# Nanobody design against an actinomycete isochorismatase-like protein

The target is an isochorismatase-like domain-containing protein from Actinomycetes.

Target sequence: MNPSTTALVNVHWQRDIVTREGAFGPFFADEVEGRDAVKHAAQALATAREQGALVVYARAAFRPGYPDLVQNCALYEQVAATQCLQEGSEGAEIIPELAPRTGEPVITHARISAFQGTELDLILRARGITHVLVTGVATNVTVEGTARDAVGLGYRTVLVADACAAADERAHDATLATFGLLGSTLNSTDLADAFTTEEIAE

Starting nanobody, numbered sequentially along the chain: DVQLVESGGGLVQPGGSLRLSCAASESVLELYTMAWYRQGPGEQRELVAVITTRGRLHYADSVKGRFTISRDNAKNMVYLLMSNLRPEDTAVYYCNRALEDPWGQGTQVTVSS

Predicted structure:
């Protein structure tokens, strides 16, 4: 994998989603902690930065009054019920352990996939990206949706499996099992070796 | 497909207790993070309690100290023990697999004198 044409897309590492204090913490925080997913995401992030891969963040956030929220599923009903992930709120912020650096794009989206209604594809094309690595929460929701869109848009897509979490292991494993048809998976500790693998010009 | 059926609701006086039950159609309930939700008249459905596959418990602030979620994997059951009930606890109560399942019919709890 050539680092110069690879992007690491870090999905939903936000206080409302991955911390026990956040509105979705009751669903996700236990698995995030139990899988050490923040530590593994930090390892992938450090490797991507060191090797010169593009680092991008995707966060869910909604405008005050939620005009951009569609309550068409249980997930978005919960957003409305808790009034979480509001733009400008502490809950919508990316956690300090994985903080973006200056120059690393932060995509805000209001749907399941980080591509839907955003500039993500534009940014990736502008940087000549051919490979997309995904970390984040939830494995079976925004991680999967973003990864499936990336495949559909023609990117070679890789899930950083130990840097992803769902509400439980069953949900996480179901995504990984299916994703073998669409792309590949690796663990955060294998990323450096994946970058040093010689690639024939694509 | 796993079906979840809620039961144990009813009419109770303020200060009373009820135990809600959630039965799964298949014996794999231990593989899911499970939650109780409630919806009052004209209100949005709100999270009440969660029990994770790792055994961690979460409660909404409005029910903390009064409600207890538990699971019996041998019986394929999740329970919500509600004590010191208040009129504002009046709602239809639903159990669900952490935002994954369609909503069932729920079980009505009415706290009234």
């Amino acid at each position: 994998m050539n680092p110069s044409t690879t992007a690491l897309v870090n999905v939903h590492w936000q206080r409302d989603i991955v911390t026990r204090e956040g509105a979705f913490g009751p669903f996700f925080a236990d698995e995030v902690e139990g899988r050490d997913a923040v530590k593994h995401a930090a390892q992938a992030l450090a490797t991507a930065r060191e090797q010169g891969a593009l680092v991008v963040y995707a966060r869910a956030a909604f405008r005050p009054g939620y005009p951009d929220l569609v309550q068409n599923c249980a997930l978005y009903e919960q957003v409305a019920a808790t009034q979480c992930l509001q733009e400008g709120s502490e809950g919508a912020e990316i956690i300090p352990e994985l903080a973006p650096r200056t120059g690393e794009p932060v995509i805000t989206h209001a749907r399941i996939s980080a591509f839907q209604g955003t500039e993500l594809d534009l940014i990736l094309r502008a940087r000549g990206i051919t490979h997309v690595l995904v970390t984040g929460v939830a494995t079976n929701v925004t991680v999967e949706g973003t990864a499936r869109d990336a495949v559909g848009l023609g990117y070679r897509t890789v899930l950083v499996a130990d840097a992803c979490a769902a509400a439980d292991e069953r949900a996480h494993d179901a995504t990984l099992a299916t994703f073998g048809l669409l792309g590949s998976t690796l663990n955060s500790t294998d990323l450096a070796d994946a970058f040093t693998t010689e690639e024939i010009a694509e | 497909d796993v079906q979840l059926v809620e039961s144990g609701g009813g009419l109770v006086q303020p200060g009373g207790s009820l135990r809600l039950s959630c039965a799964a159609s298949e014996s794999v309930l231990e593989l899911y993070t499970m939650a109780w939700y409630r919806q009052g008249p004209g209100e949005q459905r709100e999270l009440v309690a969660v029990i994770t596959t790792r055994g961690r418990l979460h409660y909404a602030d409005s029910v903390k100290g009064r409600f207890t979620i538990s699971r019996d994997n041998a019986k394929n059951m999740v329970y919500l023990l509600m004590s010191n009930l208040r009129p504002e606890d009046t709602a239809v109560y639903y159990c669900n697999r952490a935002l994954e399942d369609p909503w069932g019919q729920g079980t009505q709890v009415t706290v009234s004198s």

All structures and effects on binding here are a model's predictions, not measurements.

## 1. Arg54→Lys

The model expects Arg54→Lys, in CDR2, to impair binding severely. Arginine lies against the target's helical Asp30, Glu31 and Gly34 and forms a salt bridge with Glu31. Lysine keeps the bridge but loses the packing, which suggests that the broad guanidinium group supplies more than charge. The starting design remains the reference.

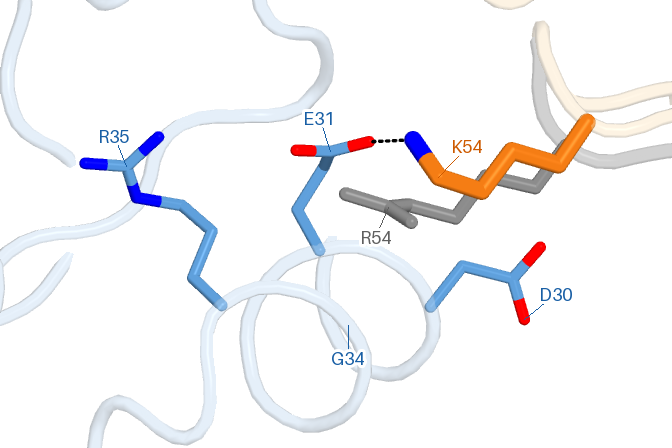
Arg54→Lys beside target Asp30, Glu31, Gly34 and Arg35, with the old side chain gray, the new one orange and target residues blue. The close-ups each come from a single predicted structure, whose polar contacts are dashed; the text counts only contacts that most of the models share.

## 2. Thr53→Ile + Ala98→Gly

For predicted binding, Thr53→Ile + Ala98→Gly is detrimental. In CDR2, isoleucine rests on target Asp168, which threonine only grazed. In CDR3, glycine gives up most of alanine's contact with target Phe27. The binder's Thr33 also loses its backbone hydrogen bond to Asp168. Either a greasy group beside an acid or the missing methyl could be responsible, and neither mutation is kept.

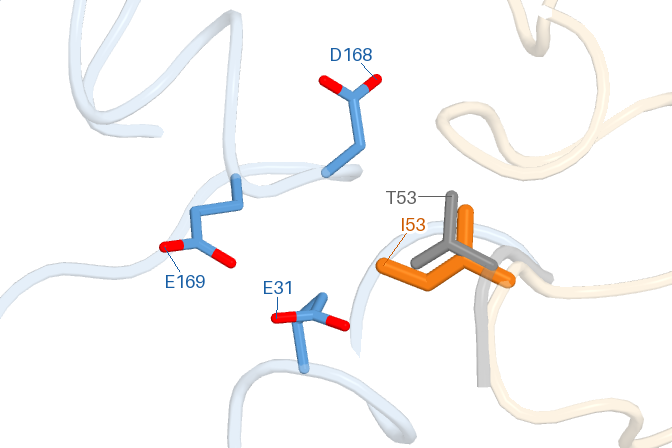
Thr53→Ile with target Glu31, Asp168 and Glu169.

## 3. Tyr32→Ile + His58→Tyr

With Tyr32→Ile + His58→Tyr, predicted binding improves over the reference. Ile32 in CDR1 touches target Asp168 as well as Arg170, and Tyr58 in CDR2 extends its contact from target Pro26 to Gly25. The binder also gains a Thr53 hydrogen bond to Glu31 and an Arg97 salt bridge to Asp168, while its Glu100 loses both a bridge to Arg170 and an unfavorable approach to Asp168. Better charge pairing may contribute, but neither mutation can be credited alone. Both enter the reference.

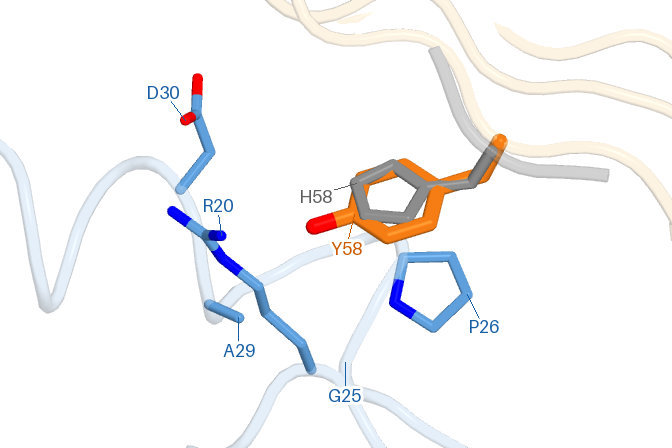
His58→Tyr with target Arg20, Gly25, Pro26, Ala29 and Asp30.

## 4. Leu99→Tyr + Asp101→Asn

Owing to Leu99→Tyr + Asp101→Asn, the modeled complex weakens. Leu99 in CDR3 nestles among target Phe24, Phe27, Phe28, Leu75 and Gln78. Tyrosine reaches Val141 and hydrogen-bonds to Asn140, but leaves Phe24 and Gln78. Asn101 loses aspartate's hydrogen bond to the backbone of target Ala74. The longer, more polar ring may fit this largely hydrophobic pocket poorly and shift the loop. The reference stands.

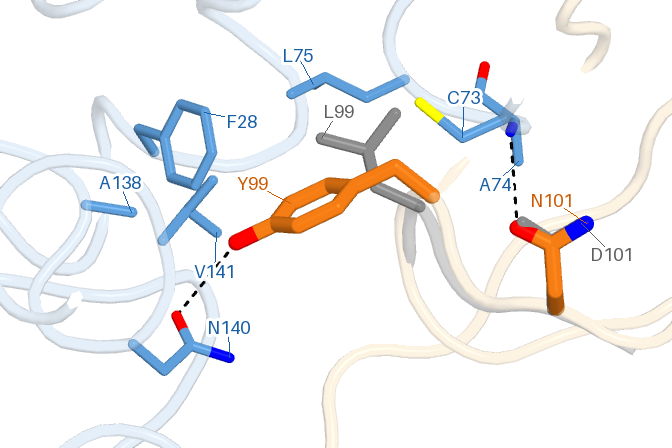
Leu99→Tyr + Asp101→Asn with target Phe28, Cys73, Ala74, Leu75, Ala138, Asn140 and Val141.

## 5. Asp101→Asn

Given Asp101→Asn alone, the model expects essentially unaltered binding. Asparagine preserves both the packing and the backbone hydrogen bond at target Ala74, so the negative charge seems unnecessary. This points to Tyr99 as the likelier cause of the previous decline. The reference retains Asp101.

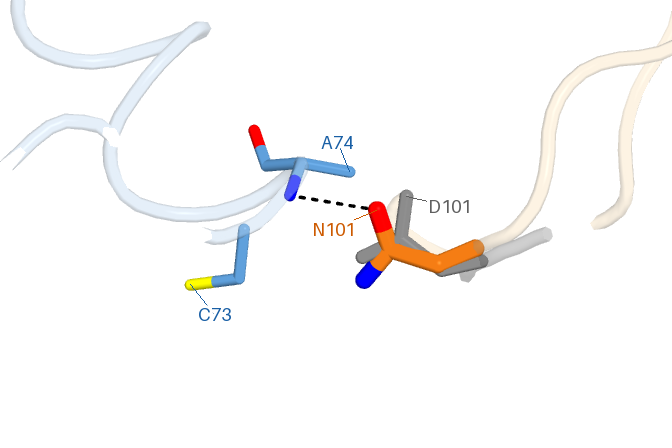
Asp101→Asn with target Cys73 and Ala74.

## 6. Leu31→Phe

Leu31→Phe, in CDR1, appears to leave modeled binding unaffected. Either side chain lies against target Arg170, and the binder's Thr53 loses its hydrogen bond to Glu31. An aromatic ring can pair well with arginine, but it brings no net benefit here and is not adopted.

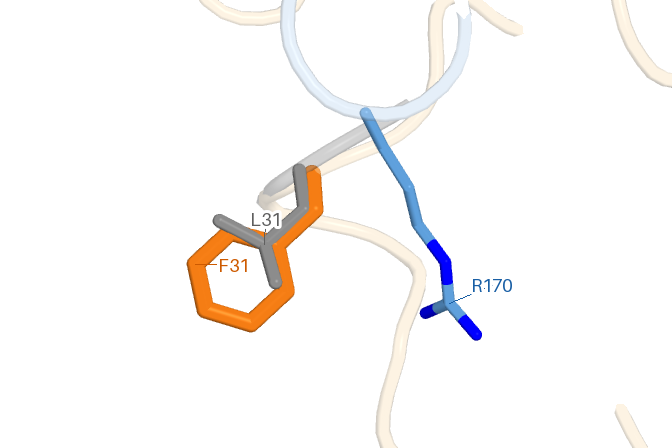
Leu31→Phe with target Arg170.

## 7. Ile32→Tyr + Thr52→Asn

For predicted binding, Ile32→Tyr + Thr52→Asn is neutral. Tyr32 keeps contact with target Arg170 but not Asp168. Asn52 in CDR2 retains threonine's hydrogen bond to target Asp30 without its packing. The binder's Arg97 bridge to Asp168 disappears as its Glu100 bridge to Arg170 returns, so gains and losses may cancel. The reference is unchanged.

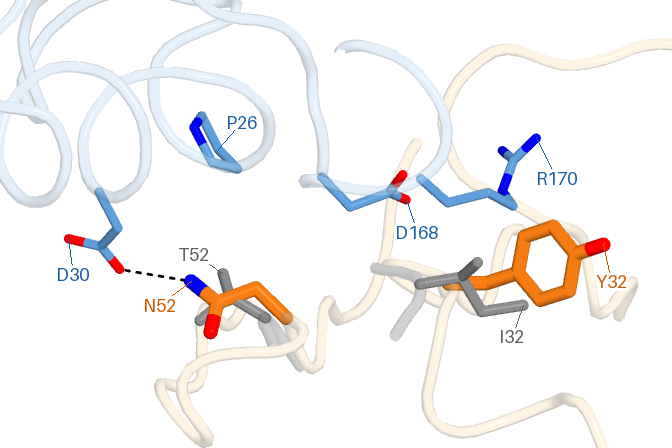
Ile32→Tyr + Thr52→Asn with target Pro26, Asp30, Asp168 and Arg170.

## 8. Thr53→Ser

With Thr53→Ser, computed binding is better than in the reference. Serine keeps the hydrogen bond to target Glu31. The neighboring binder residue Arg54 now packs against Glu31, while binder Leu31 eases away from Arg170. Removing a methyl group plausibly lets CDR2 settle against the acidic helix. Ser53 is carried forward.

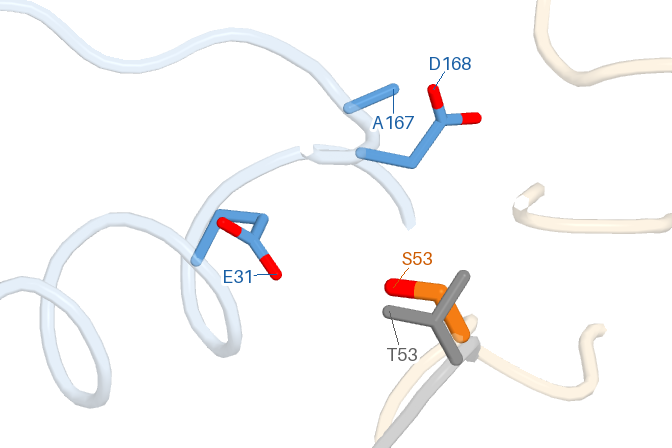
Thr53→Ser with target Glu31, Ala167 and Asp168.

## 9. Leu31→Phe + Ile32→Tyr

Owing to Leu31→Phe + Ile32→Tyr, the modeled complex strengthens. Phe31 rests on target Arg170, which leucine now only skims, whereas Tyr32 sits more loosely against Asp168 and Arg170 than isoleucine did. Binder Asp101 adds contact with target Cys73. Both mutations appeared in neutral trials, so the benefit may depend on their pairing or on Ser53. Both join the reference.

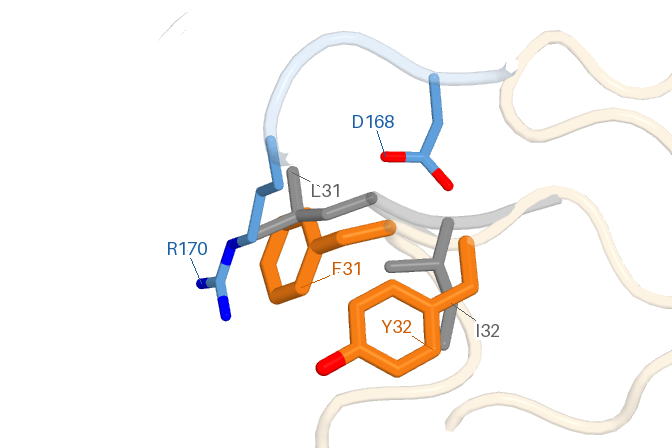
Leu31→Phe + Ile32→Tyr with target Asp168 and Arg170.

## 10. Ser53→Arg + Arg97→Tyr

Given Ser53→Arg + Arg97→Tyr, the model expects greatly diminished binding. Arg53 bridges to target Glu31 and Glu169 but approaches the like-charged Arg35. Tyr97 in CDR3 loses the bridge to target Asp168 and finds no lasting partner. Binder Thr33 loosens from Ala167 and Asp168, and framework Tyr37 leaves target Phe27. The new salt bridges apparently cannot offset this disruption, and the pair is dropped.

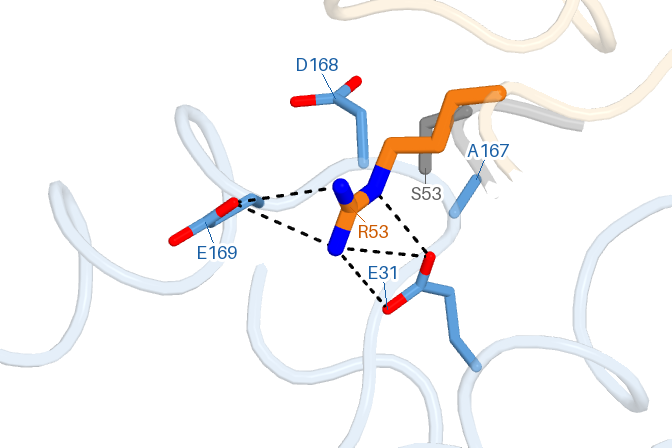
Ser53→Arg with target Glu31, Ala167, Asp168 and Glu169.

## 11. Thr33→Val + Arg97→Ser

Thr33→Val + Arg97→Ser appears to impair modeled binding sharply. Valine in CDR1 matches threonine's shape but has no hydroxyl to bond with the backbone of target Ala167. Ser97 loses the Asp168 bridge, and the binder's Ser53 and Arg54 loosen from Glu31. Both replacements of Arg97 accompany large predicted losses, suggesting that its bridge matters, though neither is tested alone. The reference stays.

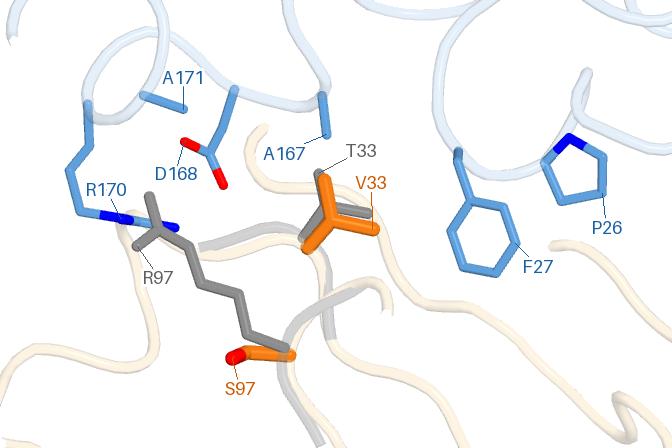
Thr33→Val + Arg97→Ser with target Pro26, Phe27, Ala167, Asp168, Arg170 and Ala171.

## 12. Tyr58→Ala + Asp101→Leu

For predicted binding, Tyr58→Ala + Asp101→Leu makes little difference. Alanine still touches target Pro26, while Leu101 gives up the contacts with Cys73 and Ala74. Binder Leu99 trades Phe24 and Phe28 for Ala74, and Glu100 gains a hydrogen bond to target Asn140. Both mutated positions seem tolerant, perhaps because CDR3 can rearrange. Neither mutation is kept.

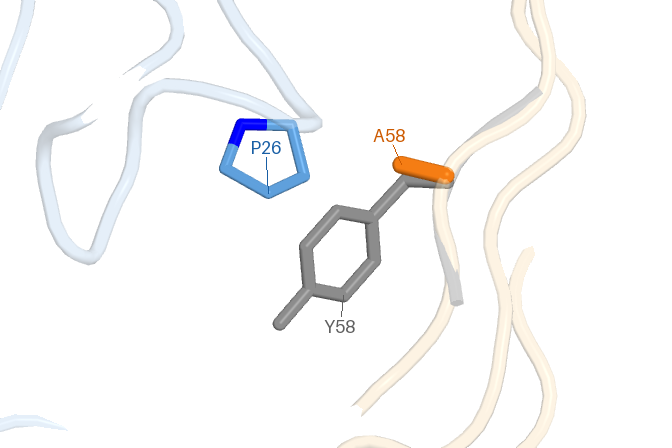
Tyr58→Ala with target Pro26.

## 13. Ala98→Ile

With Ala98→Ile, predicted binding falls far below the reference. Isoleucine keeps contact with target Phe27 and adds Ala167, but the binder's Tyr37 and Thr33 lose their packing on those same residues. The branched side chain probably wedges apart a space that suits a methyl group. Ala98 stays.

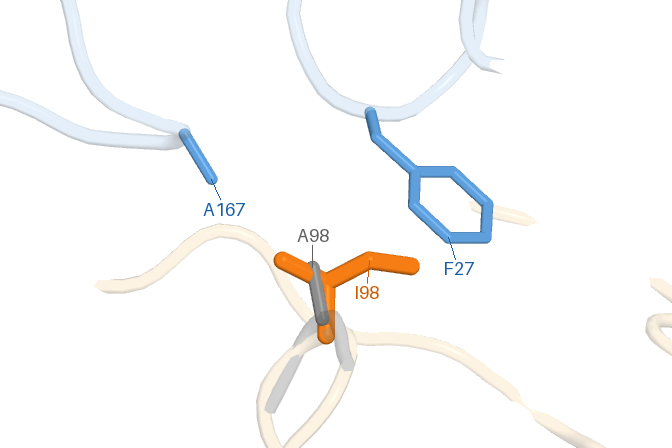
Ala98→Ile with target Phe27 and Ala167.

## 14. Arg54→Gly + Leu99→Ile

Owing to Arg54→Gly + Leu99→Ile, the modeled complex weakens greatly. Glycine forfeits the bridge to target Glu31 and nearly all contact with that helix. Ile99 keeps target Phe24, Phe27 and Leu75 but misses Phe28 and Gln78, and the binder's Arg97 loses its bridge too. Trial 1 makes the loss of Arg54 a likely contributor, while isoleucine's share is unresolved. The reference is retained.

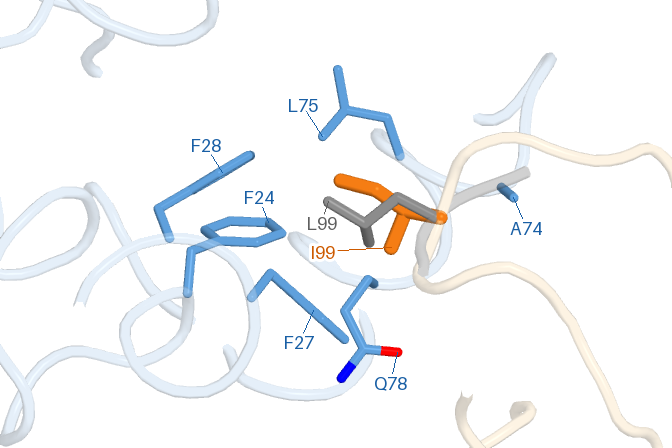
Leu99→Ile with target Phe24, Phe27, Phe28, Ala74, Leu75 and Gln78.

## 15. Thr52→Leu + Glu100→Ile

Given Thr52→Leu + Glu100→Ile, the model expects much poorer binding and cannot place the nanobody reliably. Leucine cannot reproduce threonine's hydrogen bond to target Asp30, whereas Glu100 in CDR3 had only brushed target Ala74. That casts suspicion on position 52, but there are no dependable new contacts to explain the result. The pair is discarded.

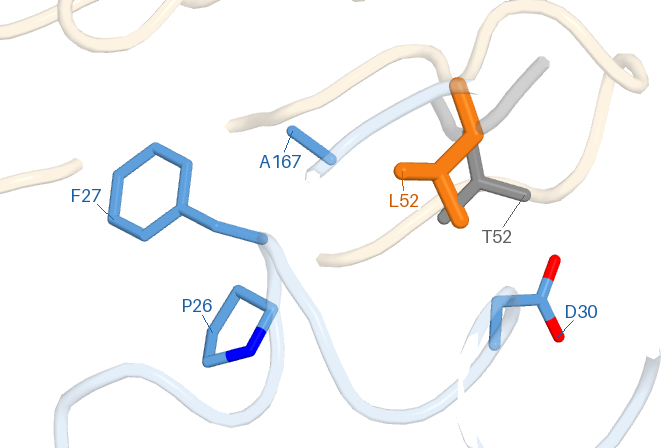
Thr52→Leu with target Pro26, Phe27, Asp30 and Ala167.

## The resulting design

The best design is the reference from trial 9, with a confidently modeled interface and far better predicted binding than the start. It carries Leu31→Phe + Thr53→Ser + His58→Tyr, with position 32 back at tyrosine.

Final sequence: DVQLVESGGGLVQPGGSLRLSCAASESVLEFYTMAWYRQGPGEQRELVAVITSRGRLYYADSVKGRFTISRDNAKNMVYLLMSNLRPEDTAVYYCNRALEDPWGQGTQVTVSS

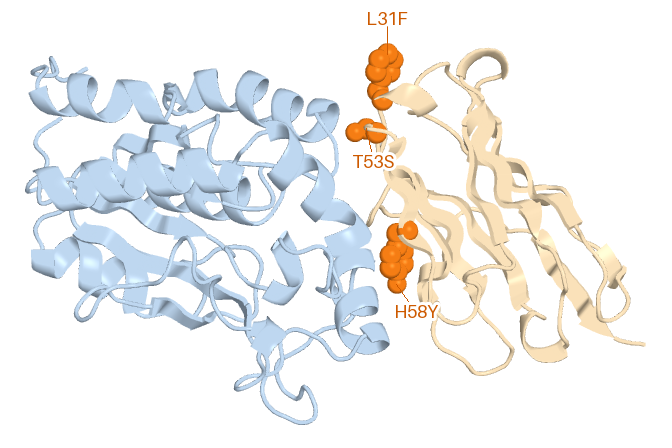
The final complex, with the target pale blue, the binder pale orange and side chains that differ from the start as orange spheres.

## What the target wants

The predictions favor a close fit around target Phe27, with leucine at binder position 99, a small alanine at 98, and framework Tyr37 and Leu47 alongside. Against target Asp30 and Glu31, they favor a hydrogen-bonding side chain at 52, serine at 53 and arginine at 54. The target's Ala167–Asp168 loop is best matched by Thr33 and Arg97, and its Arg170 by Phe31, with Tyr32 next to it. Binder positions 58 and 101 appear more forgiving.

The predictions argue against bulk at 98, tyrosine at 99 and even lysine at 54. With less certainty, because these mutations come in pairs, they also disfavor large residues at 53 and removing the polar groups at 33, 52 or 97. A new contact tends not to help when it displaces established ones.